# Substitutions in a minibinder against ribosomal protein eL18

The binder covers a patch of eL18, a protein of the large ribosomal subunit, where strands and loops present leucine, alanine, glycine and serine, with positively charged arginines and lysines nearby. The binder itself is a helical protein of 94 residues. Every structure and binding effect here is computed and would need checking by experiment.

Target sequence: MRKTGPTNPVLRAEIRELRKQKAKIWKRIAKDLQKSTRNRRAVNLSRVNRHAKAGETIVVPGKVLSAGTLDKKITIAAWQFSKAAEEKIKAAGGKAITLKQLLEKNPKGTKVRLIG

Starting binder sequence: HFSDRDLILMILELIDVYGDDPRMIMKNVVEDLAYDQGLKEGFEELFRVVKEQASDEDFERIVRIFVQIYRDMGDELPEDLKELLKKFVEEAEQ

Folding the sequences together gives this model.
Amino acid sequence: MRKTGPTNPVLRAEIRELRKQKAKIWKRIAKDLQKSTRNRRAVNLSRVNRHAKAGETIVVPGKVLSAGTLDKKITIAAWQFSKAAEEKIKAAGGKAITLKQLLEKNPKGTKVRLIG
Amino acid sequence: HFSDRDLILMILELIDVYGDDPRMIMKNVVEDLAYDQGLKEGFEELFRVVKEQASDEDFERIVRIFVQIYRDMGDELPEDLKELLKKFVEEAEQ
């Protein structure tokens, strides 16, 4: 039977690492990323800006896309970013980081909020 | 409101993510536009901007996906949105 979930070996390795973590937030992020590739989340900056507060760290379990205004300094961790989304995040004074980078800096996942 | 560039990139970036899956592209466009303004107004603005400002290459990519959306799920759309999409597709094919 064909294996369900993503086929990208880099993504599979990242999901495996997240599942190893004790904190439930990492397991939830892994679960969301494990969904079939057709159901991976794509989240525009308009949605991030609507829900996040300045200075927050947020996680998107999927790809961040560029549509909308980002007028807040936010650290965003995601699987991928569109080029235009990265540019807007930097222009607002924020940071676009990988899930691995966030895990290394904040392994307990405290004060991190999931959007998506 | 989305800027004119945002409206074009919204479609192009969704095509990059979902490829030839018109249902997933339309679902995401509807979700984003519904939050910003009414769906009819949002699609009117989107189609106007695409016709007026997209490069020839980007226009062709966007038209191709909306042709697929209309053919695959047009009958599932609210009537006013279905008519708006039909008009866009027919005008683009002339």

In the starting model, the binder's first helix lies along target residues L65 to G68, while its second helix faces target N44, R47 and R50. Each mutant is made from, and compared with, the best design so far, initially the starting binder. All substitutions are in the binder.

1. Problem: Evaluate how D21S affects binding. Solution: The mutant is predicted to roughly match the starting design and is not kept. Binder D21, in a loop, forms a salt bridge with target R38, which serine only grazes. That charge pair therefore seems dispensable.

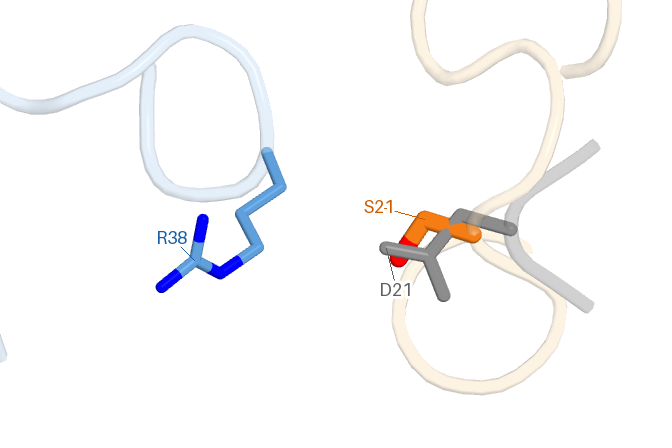
D21S beside target R38, with the old side chain in gray, the new one in orange and the target in blue. Dashes in these pictures mark polar contacts in a single prediction; a bond that most other predictions lack is treated as absent in the text.

2. Problem: Is binding better after E13H, or not? Solution: It is predicted to be far worse. Binder E13, on the first helix, rests against target L65, S66 and S82, hydrogen bonding to both serines and to the S66 backbone. With histidine, no reliable binding arrangement emerges. The ring probably cannot reproduce the bonds of a carboxylate.

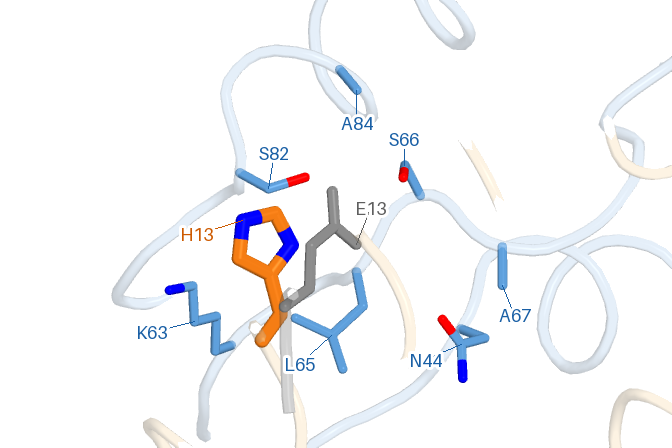
E13H among target L65, S66, A67 and S82.

3. Problem: Is the F2Y mutant worse at binding than the best design so far? Solution: No, the two are comparable in prediction, and F2 stays. This binder loop residue lies against target S46, A67 and G68. Tyrosine preserves those contacts and adds a hydrogen bond to S46, while binder D32 loses its packing against target N44.

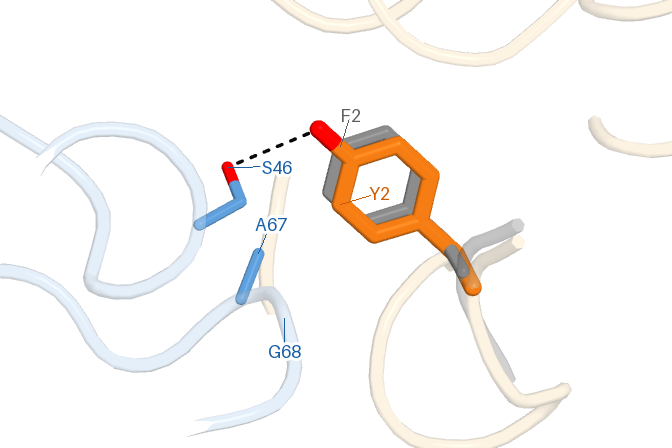
F2Y beside target S46, A67 and G68.

4. Problem: Would L14R with D21Y make a stronger or a weaker candidate? Solution: Much weaker, the prediction suggests. Binder L14, on the first helix, ordinarily touches target L65, and binder D21 pairs with target R38. The mutant cannot be placed with confidence. Putting a charge against leucine may be costly, as may a bulky ring in the loop, but the effects cannot be separated.

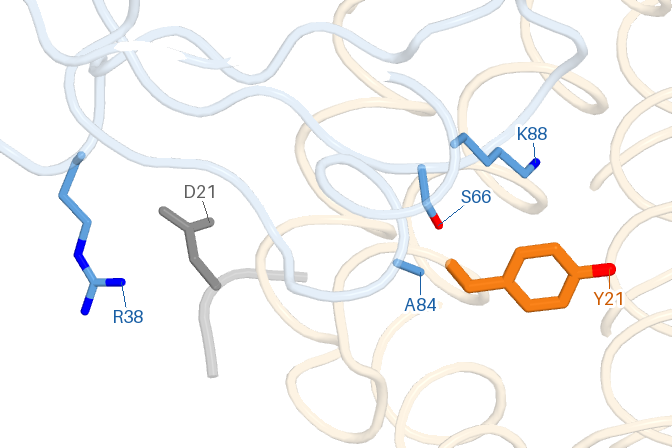
D21Y overlaid on the earlier design's pose, with target R38, S66, A84 and K88.

5. Problem: Could E13Q with D32E give the binder a tighter hold? Solution: No, a far looser hold is predicted, with no dependable bound structure. Glutamine removes the charge facing target S66 and S82. Glutamate lengthens binder D32, which hydrogen bonds from the second helix to target N44. Either substitution could upset closely fitted polar contacts.

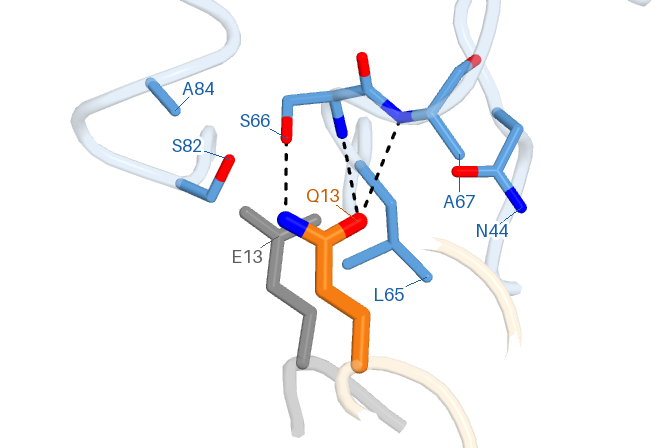
E13Q near target N44, L65, S66 and S82.

6. Problem: True or false: V49L changes binding very little. Solution: False; predicted binding deteriorates. Position 49 is on the binder's third helix, and neither valine nor leucine makes lasting contact with the target. The contacts do not explain this loss.

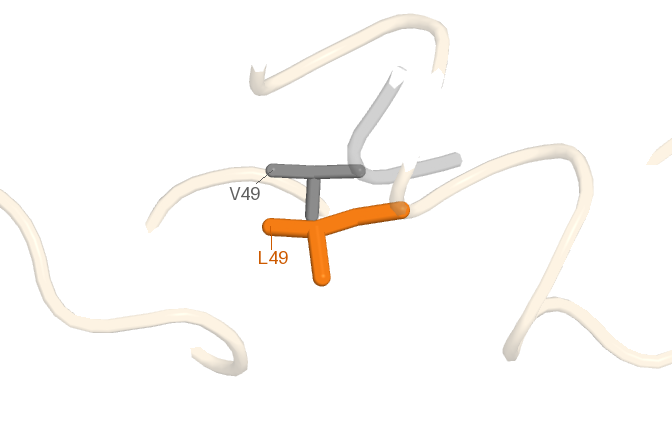
V49L, with no target residue near enough to draw.

7. Problem: Evaluate how D6E affects binding. Solution: The mutant is predicted to fall far short of the best design so far. Binder D6, on the first helix, touches target A67, hydrogen bonds to the G68 backbone and forms a salt bridge with K88. Glutamate keeps the charge, yet the binder's placement becomes uncertain, suggesting that side-chain length matters here.

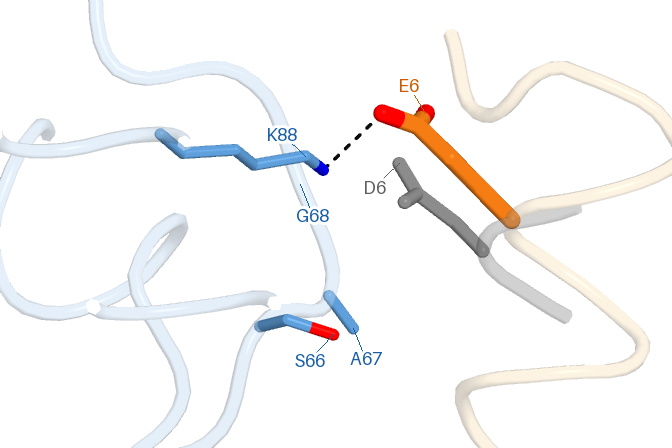
D6E among target S66, A67, G68 and K88.

8. Problem: Does E13D improve binding, or not? Solution: It does not; computed binding is far worse, and no convincing complex forms. Aspartate has the same charge as glutamate but is one carbon shorter, so it probably cannot reach target S66 and S82 in the same way.

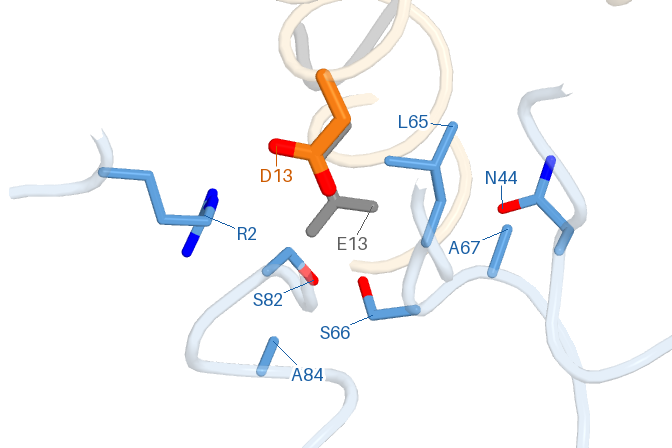
E13D near target L65, S66, A67 and S82.

9. Problem: Is the D36E mutant worse at binding than the best design so far? Solution: No, it is predicted to be better, and D36E is carried forward. Aspartate at this second-helix position has no steady partner on the target, whereas glutamate forms a salt bridge with target R50. The extra reach plausibly explains the gain, although binder D32 stops packing against target N44.

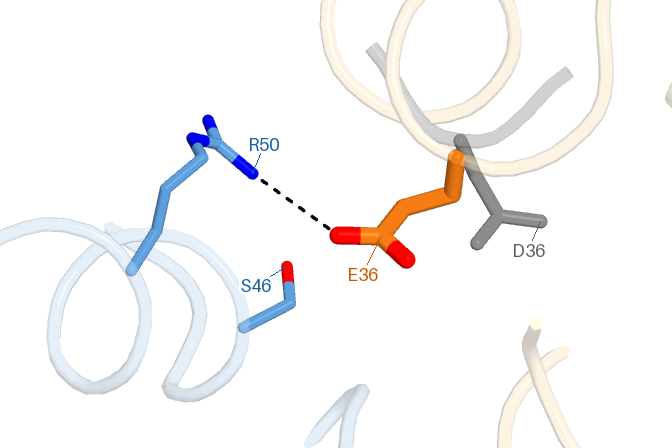
D36E beside target S46 and R50.

10. Problem: Would M24A with L46M make a stronger or a weaker candidate? Solution: Stronger, by prediction, and both substitutions join D36E. Binder M24, on the second helix, leans against target R38, which alanine hardly reaches. Binder position 46, on the third helix, has no sustained target contact before or after. The contacts offer no clear explanation, and neither substitution can be credited alone.

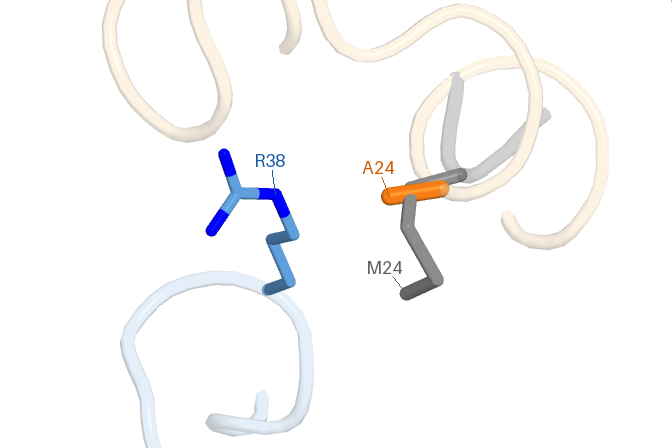
M24A beside target R38.

11. Problem: Could E36I tighten the binder's hold? Solution: No, the modelled hold is much looser. Isoleucine gives up the salt bridge to target R50 and finds no stable contact in return. Binder D21 also loses its packing against target R38, and binder D32 loses a salt bridge it had acquired with target R47. A branched, nonpolar side chain seems ill suited to this polar patch.

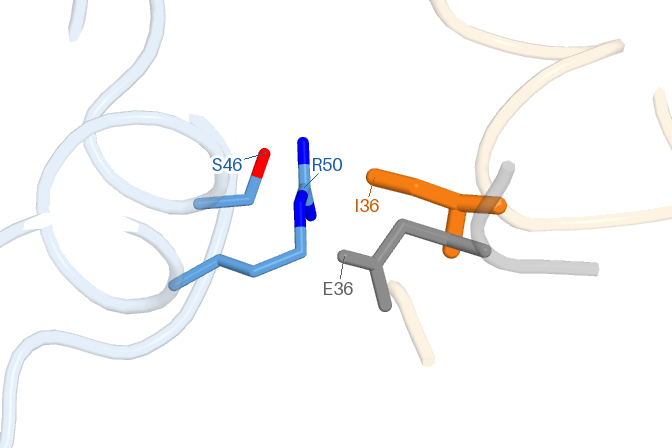
E36I beside target S46 and R50.

12. Problem: True or false: E13L makes little difference to binding. Solution: False; predicted binding deteriorates sharply, leaving no trustworthy placement. Leucine might seem a good neighbor for target L65, but its side chain cannot hydrogen bond to target S66 or S82, which is probably the greater need.

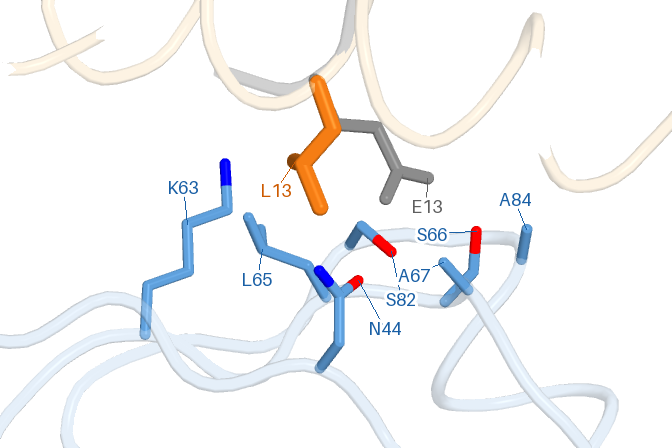
E13L overlaid on the earlier design's pose, with target L65, S66 and S82.

13. Problem: Evaluate how F2Y with D21T affects binding. Solution: The mutant is expected to roughly match the best design so far and is not kept. Tyrosine again adds a hydrogen bond to target S46, while threonine loses both the packing and the salt bridge with target R38. Since F2Y and D21S each changed little, two small effects seem likelier than large ones cancelling.

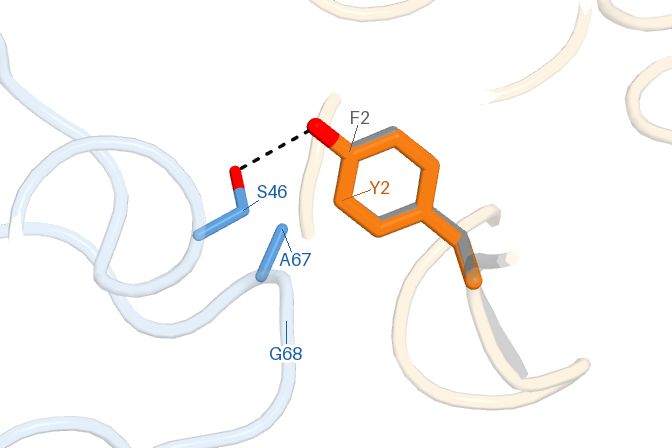
F2Y with target S46, A67 and G68.

14. Problem: Is binding better after D6V with Y35D, or not? Solution: It is predicted to be far worse, and the bound arrangement is uncertain. Valine cannot make the polar bonds of binder D6 to target G68 and K88. On the binder's second helix, Y35D removes a ring that lies against target R50. Either loss, or both, could be responsible.

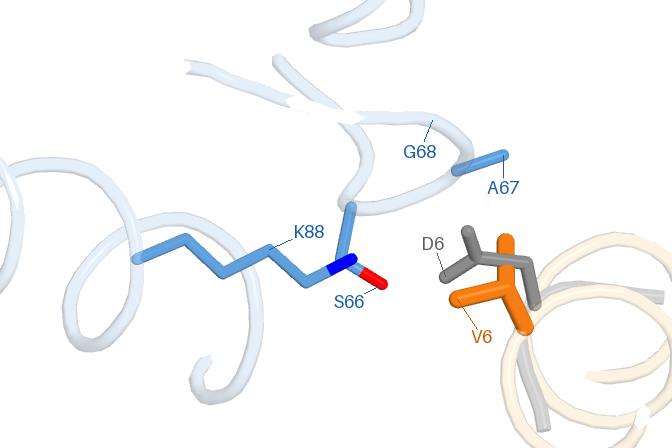
D6V among target S66, A67, G68 and K88.

15. Problem: Is the mutant with F2M and E13S worse at binding? Solution: Yes, far worse in prediction, with no settled position on the target. Methionine replaces the ring covering target S46, A67 and G68, and serine is probably too short to bridge target S66 and S82. Earlier results make E13S a likely cause, though this pair does not isolate it.

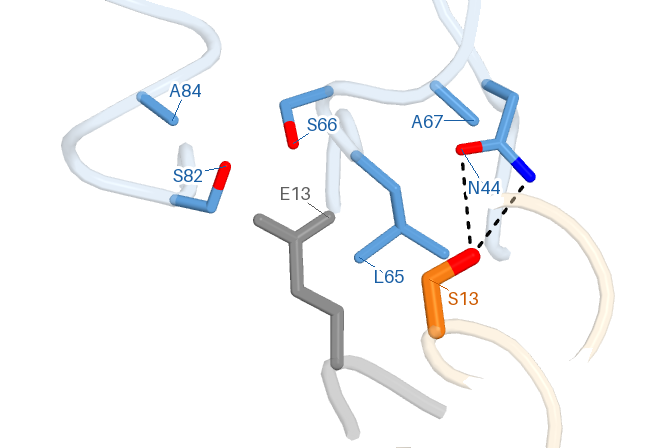
E13S near target L65, S66, A67 and S82.

16. Problem: Would D21I make a stronger or a weaker candidate? Solution: A much weaker one is predicted, and it cannot be placed reliably. Losing the salt bridge to target R38 is an unlikely explanation, since serine and threonine were tolerated without it. This binder loop may instead need a small, polar side chain, which would also fit the mutant containing D21Y.

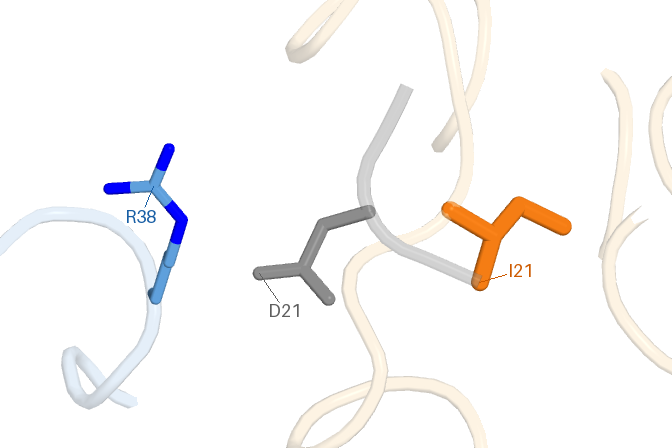
D21I overlaid on the earlier design's pose, with target R38.

17. Problem: Could N28V give the binder a tighter hold? Solution: Yes, a tighter hold is predicted, and N28V is carried forward. On the second helix, asparagine only brushes target A42, and valine lightly touches both A42 and N44. Binder Y18 gains a hydrogen bond to the A42 backbone, while binder E36 loses its salt bridge with target R50. The benefit may be indirect, perhaps because the helices sit slightly differently.

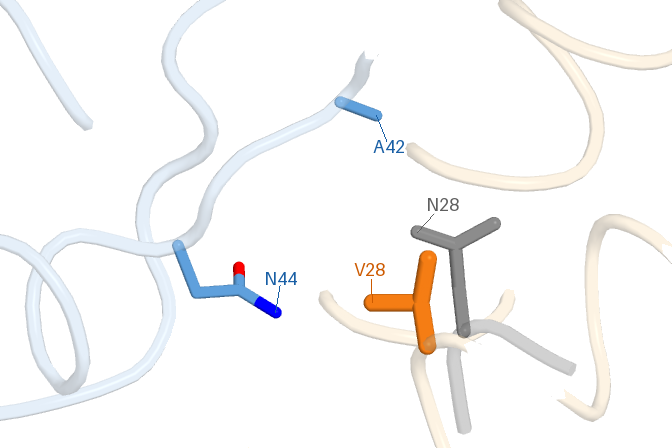
N28V beside target A42 and N44.

18. Problem: True or false: F2Y with D6E changes binding very little. Solution: False; computed binding deteriorates greatly. Tyrosine adds its hydrogen bond to target S46, and binder V17 regains contact with target L65. Glutamate still bonds to target G68 and K88, but its packing shifts from A67 to G68. These modest changes hardly explain the loss, although the single mutants point to D6E.

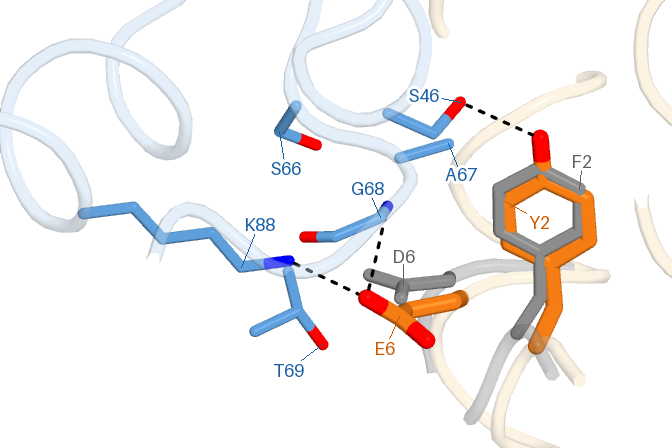
D6E and F2Y with target S46, A67, G68 and K88.

The best design overall carries M24A, N28V, D36E and L46M. It is predicted to bind far better than the starting design, and its interface is modelled with confidence.

Final binder sequence: HFSDRDLILMILELIDVYGDDPRAIMKVVVEDLAYEQGLKEGFEEMFRVVKEQASDEDFERIVRIFVQIYRDMGDELPEDLKELLKKFVEEAEQ

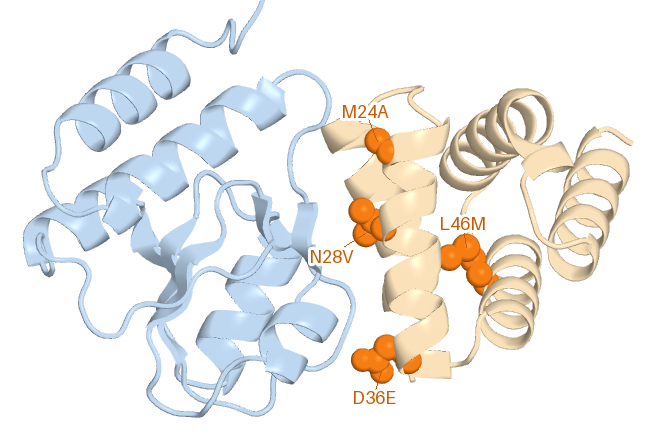
The final complex, with the target in pale blue, the binder in pale orange and the substituted side chains as orange spheres.

For this target, the predictions favor two acids of particular lengths on the binder's first helix: aspartate at 6 for target G68 and K88, and glutamate at 13 for target S66 and S82. Position 2 accepts phenylalanine or tyrosine. Nonpolar binder residues M10, L14 and V17 cover target A67, L65 and A42, and binder Y18 bonds to the backbone of target R40 and A42, though none of these four was varied alone.

On the second helix, the favored design sets E31 and D32 against target R47 and Y35 against target R50. Glutamate is preferred at binder position 36, where it finally hydrogen bonds to target S46. Valine at 28 and the pairing of A24 with M46 are also favored, despite little direct contact. The predictions argue against resizing D6, replacing E13, placing isoleucine at 21 or 36, or introducing V49L.